The target is a cytosolic protein from Bacillaceae, possibly a single domain of it.

Target sequence: MNRFKKQCETSDNHKEPELRTRYYKANFQQVFQTVEKILGTDPSVTVVSISSEHGEISAETHDGIPAFLVVTVITLRPYETAVDILLSSEKFYIAGAYPIIKNKVSDLYSKLGESLPAAGSGKYGN

Starting nanobody, numbered sequentially along the chain: QVQLVESGGGLVQAEGSLRLSCLVSGDTSRVFYLGWYRQAPGKQREFVARITSFGAIRYADSVRGRFTISKDNSKKTLYLQMGSLQPEDTAVYYCRLRSYNDYWGQGTQVTVSS

Backbone model:
């Protein structure tokens, strides 16, 4: 069944290169704190939960298309930390939600890249 | 509203295999991903593997190549096939369902003897 996509998620195997999981040359705490700061200082974002134990922050986004955000931070090696982003809209939009939520995902990666040294993308994909 | 029940744990010798199952009951209409975590005595719970609703898979580096996550939507069951088990894999393994809410099972013990 083909529907307008209301969810955008990153993955190592994502067909769209800009949505492949991004890796940073930083430890867990450095990456996680950067995500917290970016989300905590964005007036269009309301943080719902922060779990450093599970490497996860969830939030509601309110600009444009309201959506639910889950950011996952997973350290694979010292100074190799992956960030995955999932953004899901509940509502139907006539113009289609996907281009807008995809841009929000890309924007979050762009902000992370301003603060953290890159270590690649899609590293463990086929 | 969601319940998770793990099974398949037990005692196995090093280099052995086990398959864990997690039966999901309740409302699964908005599942973002399912996953496995583990907690060894005296350690924090750590990520093992996850699979998203679209089938994207991620493993912890320590289990890549040895463990396989899969799901069977018709049986509402998440699996973790664990091969080449080592004593360091000894832990309680937890099933997790992430939706708008965060659900965890009660865990199943895996013990790998040398």
């Amino acid at each position: 069944m083909n529907r307008f996509k209301k969810q955008c998620e990153t993955s190592d195997n994502h067909k769209e290169p800009e949505l492949r999981t991004r890796y940073y040359k930083a430890n867990f705490q450095q990456v996680f704190q950067t995500v917290e700061k970016i989300l905590g200082t964005d007036p269009s974002v309301t943080v719902v939960s922060i779990s450093s134990e599970h490497g996860e922050i969830s939030a509601e986004t309110h600009d444009g298309i309201p959506a639910f955000l889950v950011v996952t931070v997973i350290t694979l090696r010292p100074y190799e930390t992956a960030v995955d982003i999932l953004l899901s809209s509940e509502k139907f939009y006539i113009a289609g939600a996907y281009p807008i939520i995809k841009n929000k995902v890309s924007d979050l990666y762009s902000k992370l890249g301003e603060s953290l040294p890159a270590a690649g993308s899609g590293k463990y994909g086929n | 509203q969601v319940q998770l029940v793990e099974s398949g744990g037990g005692l196995v010798q090093a280099e052995g295999s086990l398959r864990l199952s997690c039966l999901v009951s309740g409302d699964t209409s908005r599942v973002f991903y399912l996953g496995w975590y583990r907690q060894a005595p005296g350690k924090q719970r750590e990520f093992v593997a996850r699979i998203t609703s679209f089938g994207a898979i991620r493993y912890a580096d320590s289990v890549r190549g040895r463990f396989t996550i899969s799901k069977d939507n018709s049986k509402k069951t998440l699996y973790l096939q664990m091969g080449s088990l080592q004593p360091e894999d000894t832990a309680v393994y937890y099933c997790r369902l992430r939706s708008y809410n965060d659900y965890w099972g009660q865990g199943t013990q895996v013990t790998v003897s040398s």

Every structure and outcome here is a computer prediction, and none has been measured.

## Round 1: Arg98

What happens when the binder's arginine 98 is changed to threonine? Computed binding goes down sharply. From the CDR3 loop, Arg98 forms a salt bridge with the target's Glu56 and a hydrogen bond with its Ser58. Threonine is short and uncharged, so it probably cannot replace these links, and the model no longer places the binder with any certainty.

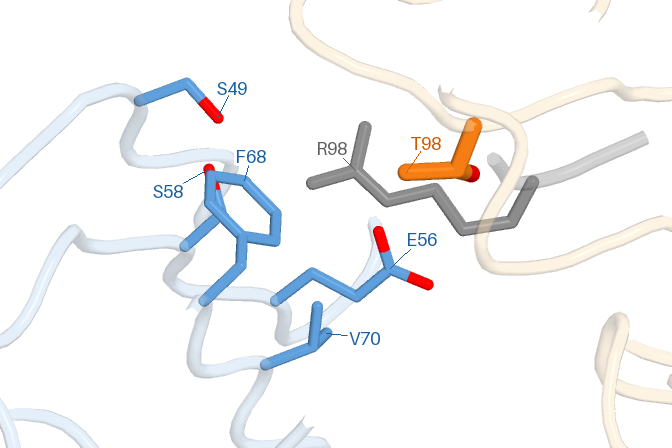
Arginine 98 to threonine near the target's Glu56 and Ser58, with the old side chain in gray, the new one in orange and target residues in blue. These views use one predicted model apiece and draw its polar contacts as dashes; only those that persist from model to model count as bonds in the text.

## Round 2: Ala56

How does alanine 56 to aspartate fare in the binder's CDR2 loop? It is predicted to be harmful. Alanine only grazes the target's Glu9 and Ser11, while aspartate rests against Ser11 and hydrogen-bonds to Asn13. However, the binder's Arg50 loses its hydrogen bond to the target's Thr72, and its Phe54 leaves Gln7. Those losses may outweigh the gain, and a negative charge may be unwelcome near the target's Glu9 and Asp12.

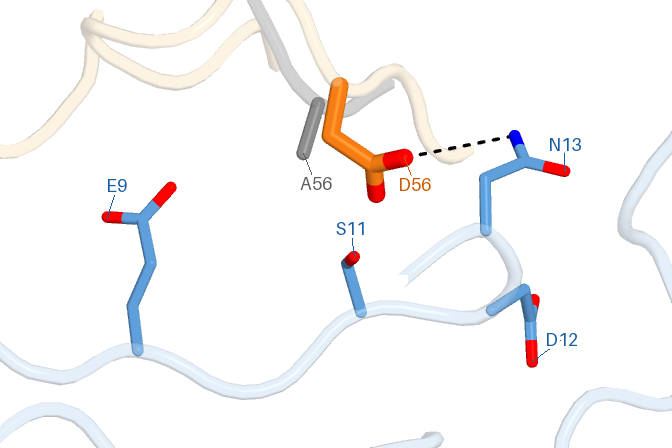
Alanine 56 to aspartate, with the target's Glu9, Ser11, Asp12 and Asn13.

## Round 3: Thr52

What about threonine 52 to glycine, also in CDR2? Computed binding goes up, and this design becomes the running best. Threonine touches and hydrogen-bonds to the target's Glu9, which glycine hardly reaches, and the binder's Phe54 loses contact with Glu9 too. Meanwhile, the binder's Tyr33 trades its hydrogen bond to the target's Glu56 for contact with Leu86. Removing the side chain may let the surfaces settle into a closer hydrophobic fit.

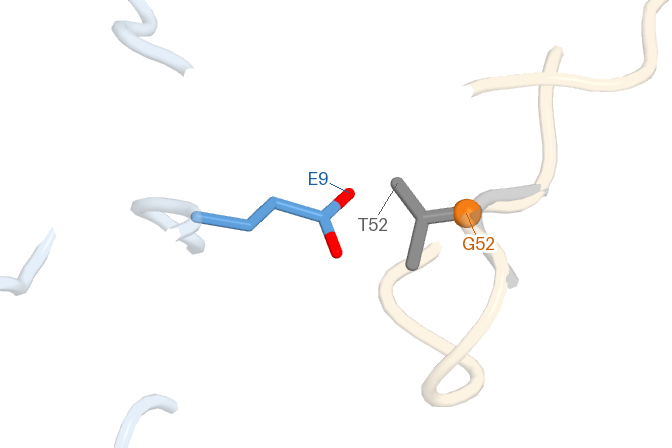
Threonine 52 to glycine beside the target's Glu9.

## Round 4: Arg30

What does arginine 30 to leucine do in the binder's CDR1 loop? It is predicted to be harmless but no improvement, so Arg30 stays. Arginine hydrogen-bonds to the target's Ser88 and the backbone of Ser89, but sits near the positive charge of Lys6. Leucine only brushes Gln7 and Ser88, while the binder's Phe54 picks up contact with the target's Lys5. Lost bonds and relieved repulsion may roughly cancel.

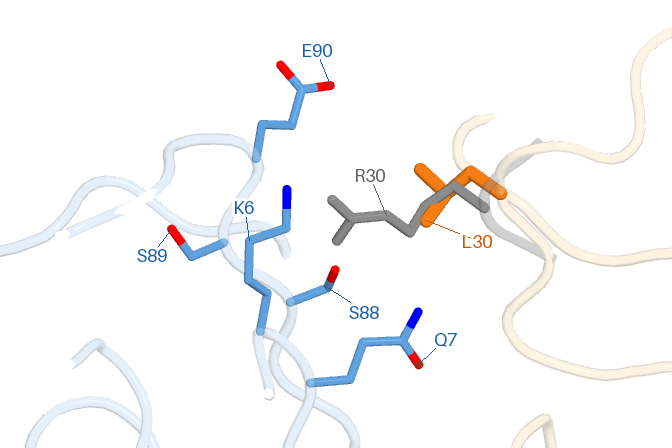
Arginine 30 to leucine, with the target's Lys6, Gln7, Ser88 and Ser89.

## Round 5: Tyr100

How does the binder's CDR3 take tyrosine 100 to asparagine? Computed binding holds about level, and the substitution is not kept. Tyrosine lies against the target's Phe68 and Glu90, whereas asparagine retains only Phe68. The binder's Phe54 again gains contact with the target's Lys5. An aromatic ring appears to be optional at position 100.

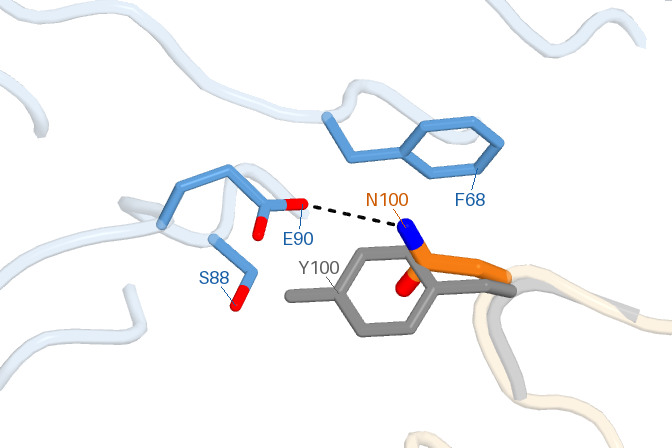
Tyrosine 100 to asparagine near the target's Phe68, Ser88 and Glu90.

## Round 6: Ser99

And next door, serine 99 to arginine? This is expected to hurt. Serine skims the target's Phe68, and arginine finds no lasting partner. The binder's Arg30 gains contact with the target's Glu90, but its Arg98 loses the salt bridge to Glu56. The bulky, charged newcomer probably unsettles its neighbor.

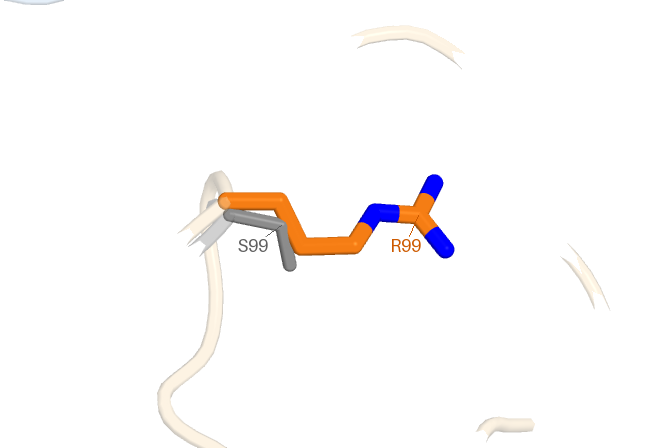
Serine 99 to arginine, with no target residue near enough to draw.

## Round 7: Arg98

What comes of changing the binder's arginine 98 to valine? By the model, the design is far less likely to bind, and no reliable arrangement of the complex emerges. Valine resembles threonine in shape but is wholly nonpolar. It offers neither a charge for the target's Glu56 nor a hydrogen bond for Ser58, which suggests that arginine's reach and chemistry matter here.

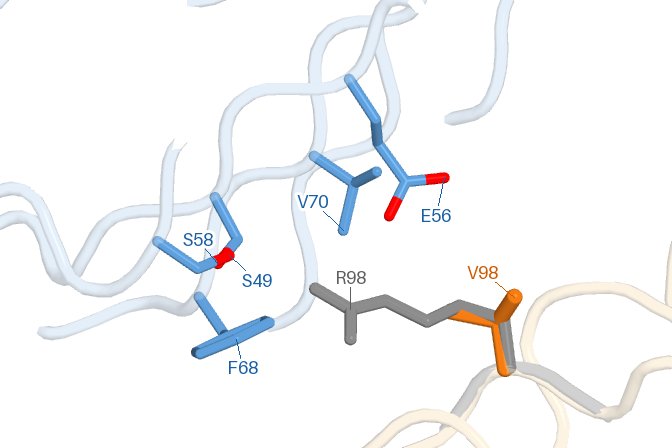
Arginine 98 to valine, laid onto the earlier design's pose, near the target's Glu56 and Ser58.

## Round 8: Arg50

What if the binder's arginine 50 becomes glycine? Computed binding falls steeply. This CDR2 arginine lies along the target's Thr72, hydrogen-bonds to it and forms a salt bridge with Asp84. Glycine can do none of that, and the model cannot settle on a placement for the variant. Arg50 looks like another anchor, pairing a positive charge with an acidic spot on the target's strands.

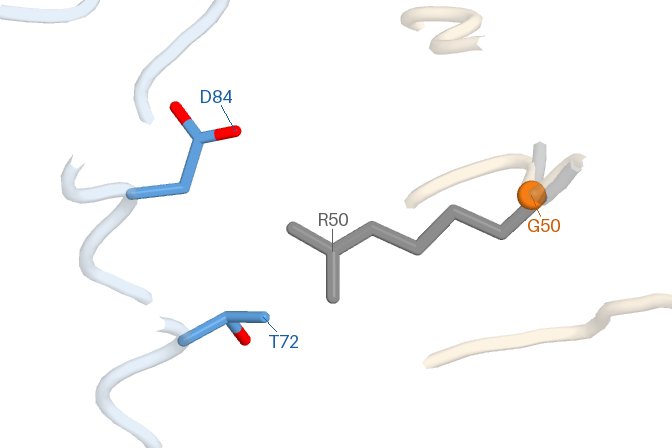
Arginine 50 to glycine, laid onto the earlier design's pose, with the target's Thr72 and Asp84.

## Round 9: Arg98

How does arginine 98 to threonine fare now that the binder carries Gly52? It is again predicted to be very harmful. Arginine's links to the target's Glu56 and Ser58 are removed, and the binder's position becomes uncertain. The gain from Gly52 does not appear to make Arg98 any less necessary.

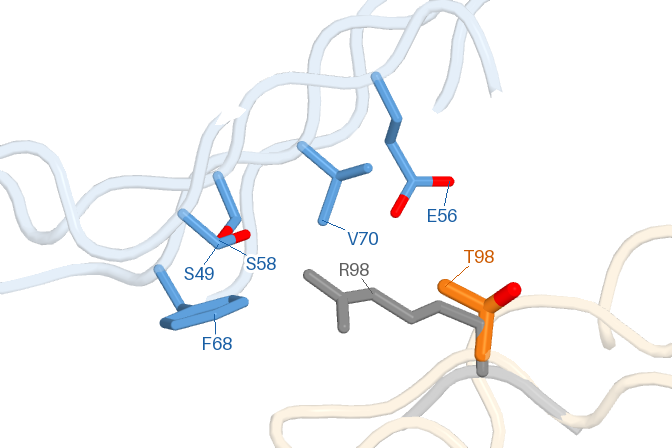
Arginine 98 to threonine, laid onto the earlier design's pose, beside the target's Glu56 and Ser58.

## Round 10: Gly52

What follows from glycine 52 to arginine in the binder? Computed binding drops a long way. Where glycine hardly meets the target, arginine presses against Glu9 and Asp84 and forms a salt bridge with Glu9. But the binder's Tyr33 leaves the target's Leu86 and returns to Glu56, and its Arg30 loses the bond to the backbone of Ser89. Even a well-matched charge seems unable to pay for the room it takes.

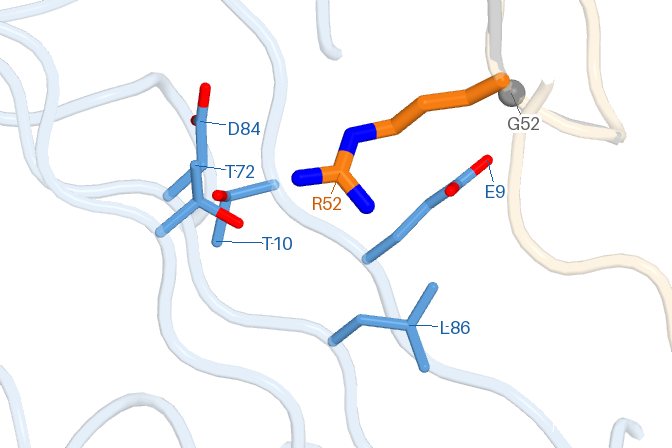
Glycine 52 to arginine, with the target's Glu9, Thr72, Asp84 and Leu86.

## Round 11: Phe54

How about phenylalanine 54 to asparagine in the binder's CDR2? It is predicted to be helpful, and it joins Gly52 in the running best. Phenylalanine leans on the target's Gln7. Asparagine instead nestles against Glu9, with hydrogen bonding that involves the backbone of each residue. The binder's neighboring Ser53 also starts bonding to Glu9, including through its backbone. A smaller polar residue probably lets the loop draw up to this polar strand.

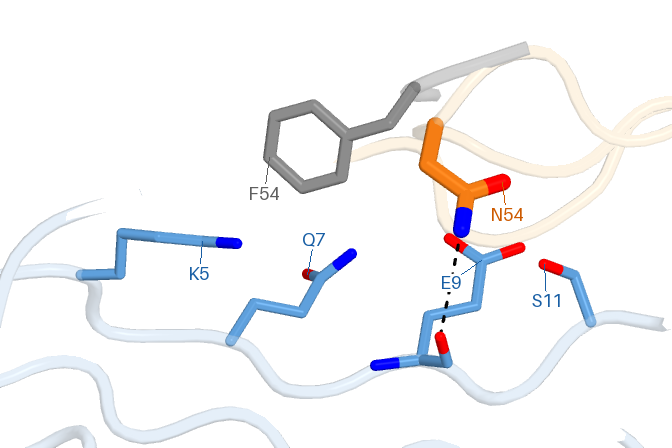
Phenylalanine 54 to asparagine near the target's Gln7 and Glu9.

## Round 12: Gly52

With Asn54 in place, what does glycine 52 to histidine do? It is expected to hurt badly. Unlike glycine, histidine sits firmly against the target's Glu9 and hydrogen-bonds to it. The binder's Asn54 adds a bond to Glu9, and its Arg98 meets the target's Phe68.

The costs are spread around the binder: Arg50 loses its salt bridge to the target's Asp84, Ser53 loses its backbone bond to Glu9, and Tyr33 swaps Leu86 for Glu56. The ring seems to crowd its neighbors out of position.

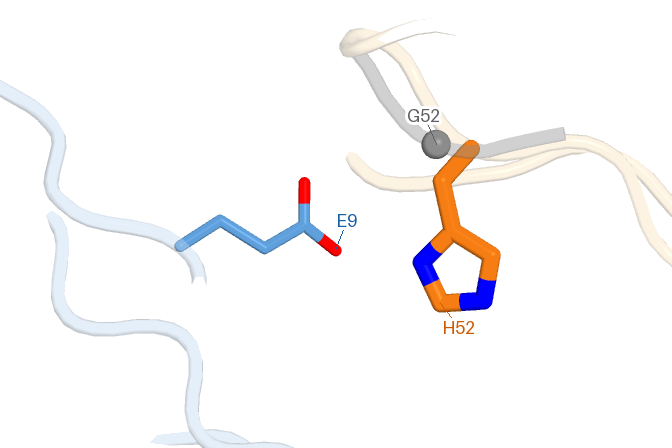
Glycine 52 to histidine beside the target's Glu9.

## Round 13: Gly52

What about glycine 52 to threonine, the binder's original residue? Computed binding goes down, though less than with histidine. Threonine regains its contact and hydrogen bond with the target's Glu9, but the binder's Ser53 stops bonding there, and its Tyr33 again exchanges Leu86 for Glu56. Even a modest side chain appears to obstruct the fit that glycine allows.

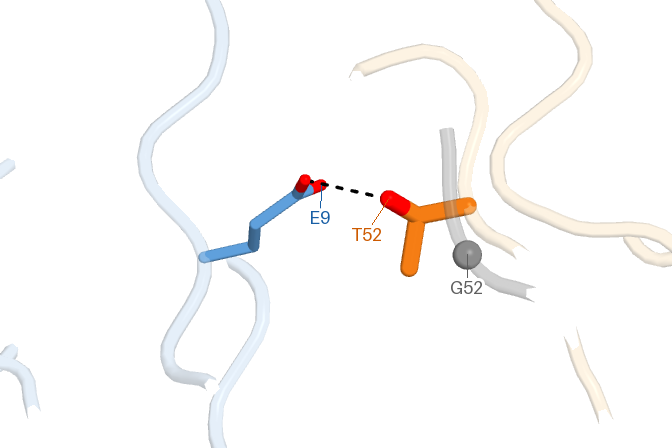
Glycine 52 to threonine next to the target's Glu9.

## Round 14: Ala56

What does the model make of the binder's alanine 56 to glycine? It finds the design more likely to bind, so Gly56 enters the running best. Both residues make only glancing contact with the target's Ser11 and Asn13, so the contacts do not explain the gain. Glycine may give CDR2 more room or backbone freedom, which would also fit the earlier result with aspartate.

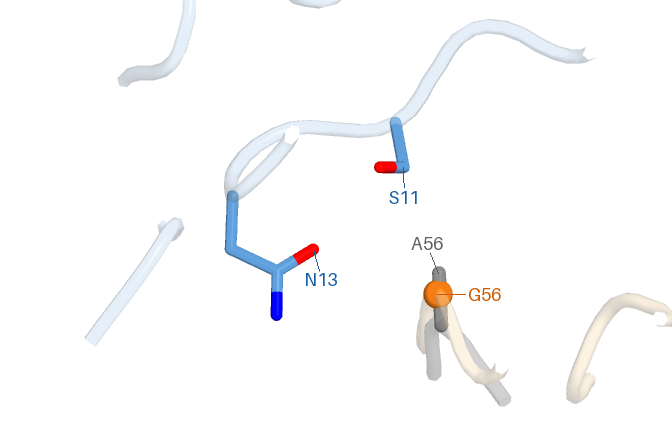
Alanine 56 to glycine, with the target's Ser11 and Asn13.

## Round 15: Gly52

How does glycine 52 to tyrosine play out in this binder? It is predicted to be strongly harmful. In place of glycine's faint contact with the target's Glu9, tyrosine reaches across to hydrogen-bond with Thr72. The binder's Arg50 loses its salt bridge to Asp84, and its Tyr33 moves from Leu86 to Glu56. Every side chain tried at position 52 goes with that Tyr33 switch, which points to limited space as the shared problem.

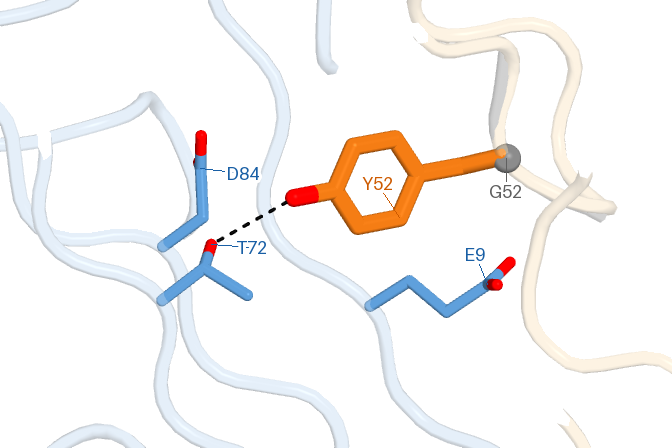
Glycine 52 to tyrosine among the target's Glu9, Thr72 and Asp84.

## Round 16: Arg30

What changes with the binder's arginine 30 to histidine? Computed binding stays about the same, and the running best keeps arginine. Histidine has no persistent contact with the target, giving up the bonds to Ser88 and Ser89 but also escaping the repulsion from Lys6. The binder's Phe32 loses touch with the target's Val70. As with leucine, the result suggests that Arg30 contributes little on balance.

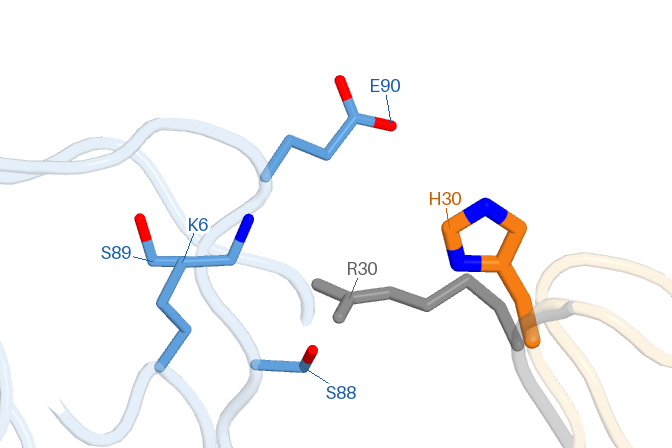
Arginine 30 to histidine near the target's Lys6, Ser88 and Ser89.

## Round 17: Asn54

What is the effect of asparagine 54 to tyrosine in the binder? It is expected to hurt. Tyrosine spreads over the target's Lys5, Gln7 and Glu9, keeps the bond from its own backbone to Glu9, and hydrogen-bonds to the backbone of Gln7. However, asparagine's bond to the backbone of Glu9 is gone, and the binder's Arg98 no longer lies as snugly against the target's Glu56. As with phenylalanine, a large ring seems to suit this spot less well than a compact polar group.

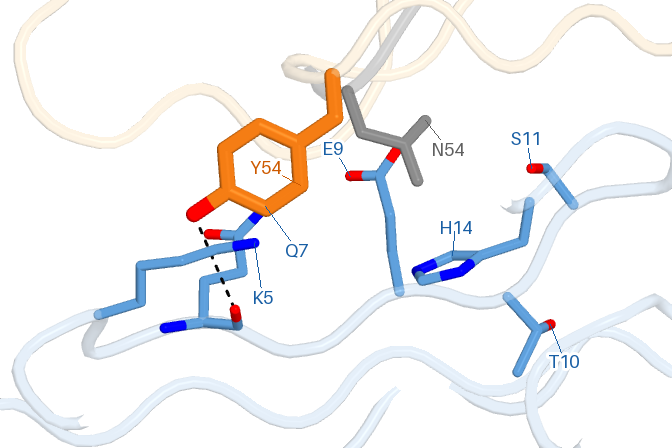
Asparagine 54 to tyrosine, with the target's Lys5, Gln7 and Glu9.

## What this target wants

The best design overall carries threonine 52 to glycine, phenylalanine 54 to asparagine and alanine 56 to glycine, all in CDR2. It is predicted to bind far better than the starting nanobody, and the model is confident in its interface.

Final sequence: QVQLVESGGGLVQAEGSLRLSCLVSGDTSRVFYLGWYRQAPGKQREFVARIGSNGGIRYADSVRGRFTISKDNSKKTLYLQMGSLQPEDTAVYYCRLRSYNDYWGQGTQVTVSS

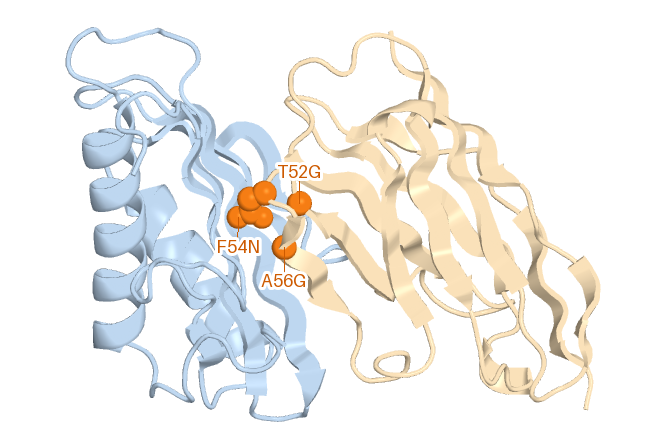
The final complex, with the target in pale blue, the binder in pale orange and the side chains that differ from the start as orange spheres.

The predictions favor long, positively charged side chains facing the target's acidic residues. The binder's Arg50 pairs with the target's Asp84 and its Arg98 with Glu56, and every replacement tried for either is very costly. The binder's Arg58 also bridges to the target's Asp12 and Asp84, and its Arg96 to Glu56, though neither is tested.

Alongside these charges, the modelled complex uses aromatic rings to cover hydrophobic patches. The binder's Phe32 meets the target's Phe68, Val70 and Leu86, its Tyr33 meets Leu86, and its Phe47 meets Ile74. These positions are also untested. Binder positions 30 and 100 tolerate the alternatives tried.

Near the target's Glu9, the predictions favor a compact CDR2, with glycine at 52 and 56 and asparagine at 54, where it hydrogen-bonds alongside Ser53. They argue against a side chain at 52, an aromatic ring at 54, aspartate at 56 and arginine at 99. Against this target, a new contact tends to be a poor trade when it displaces those its neighbors already make.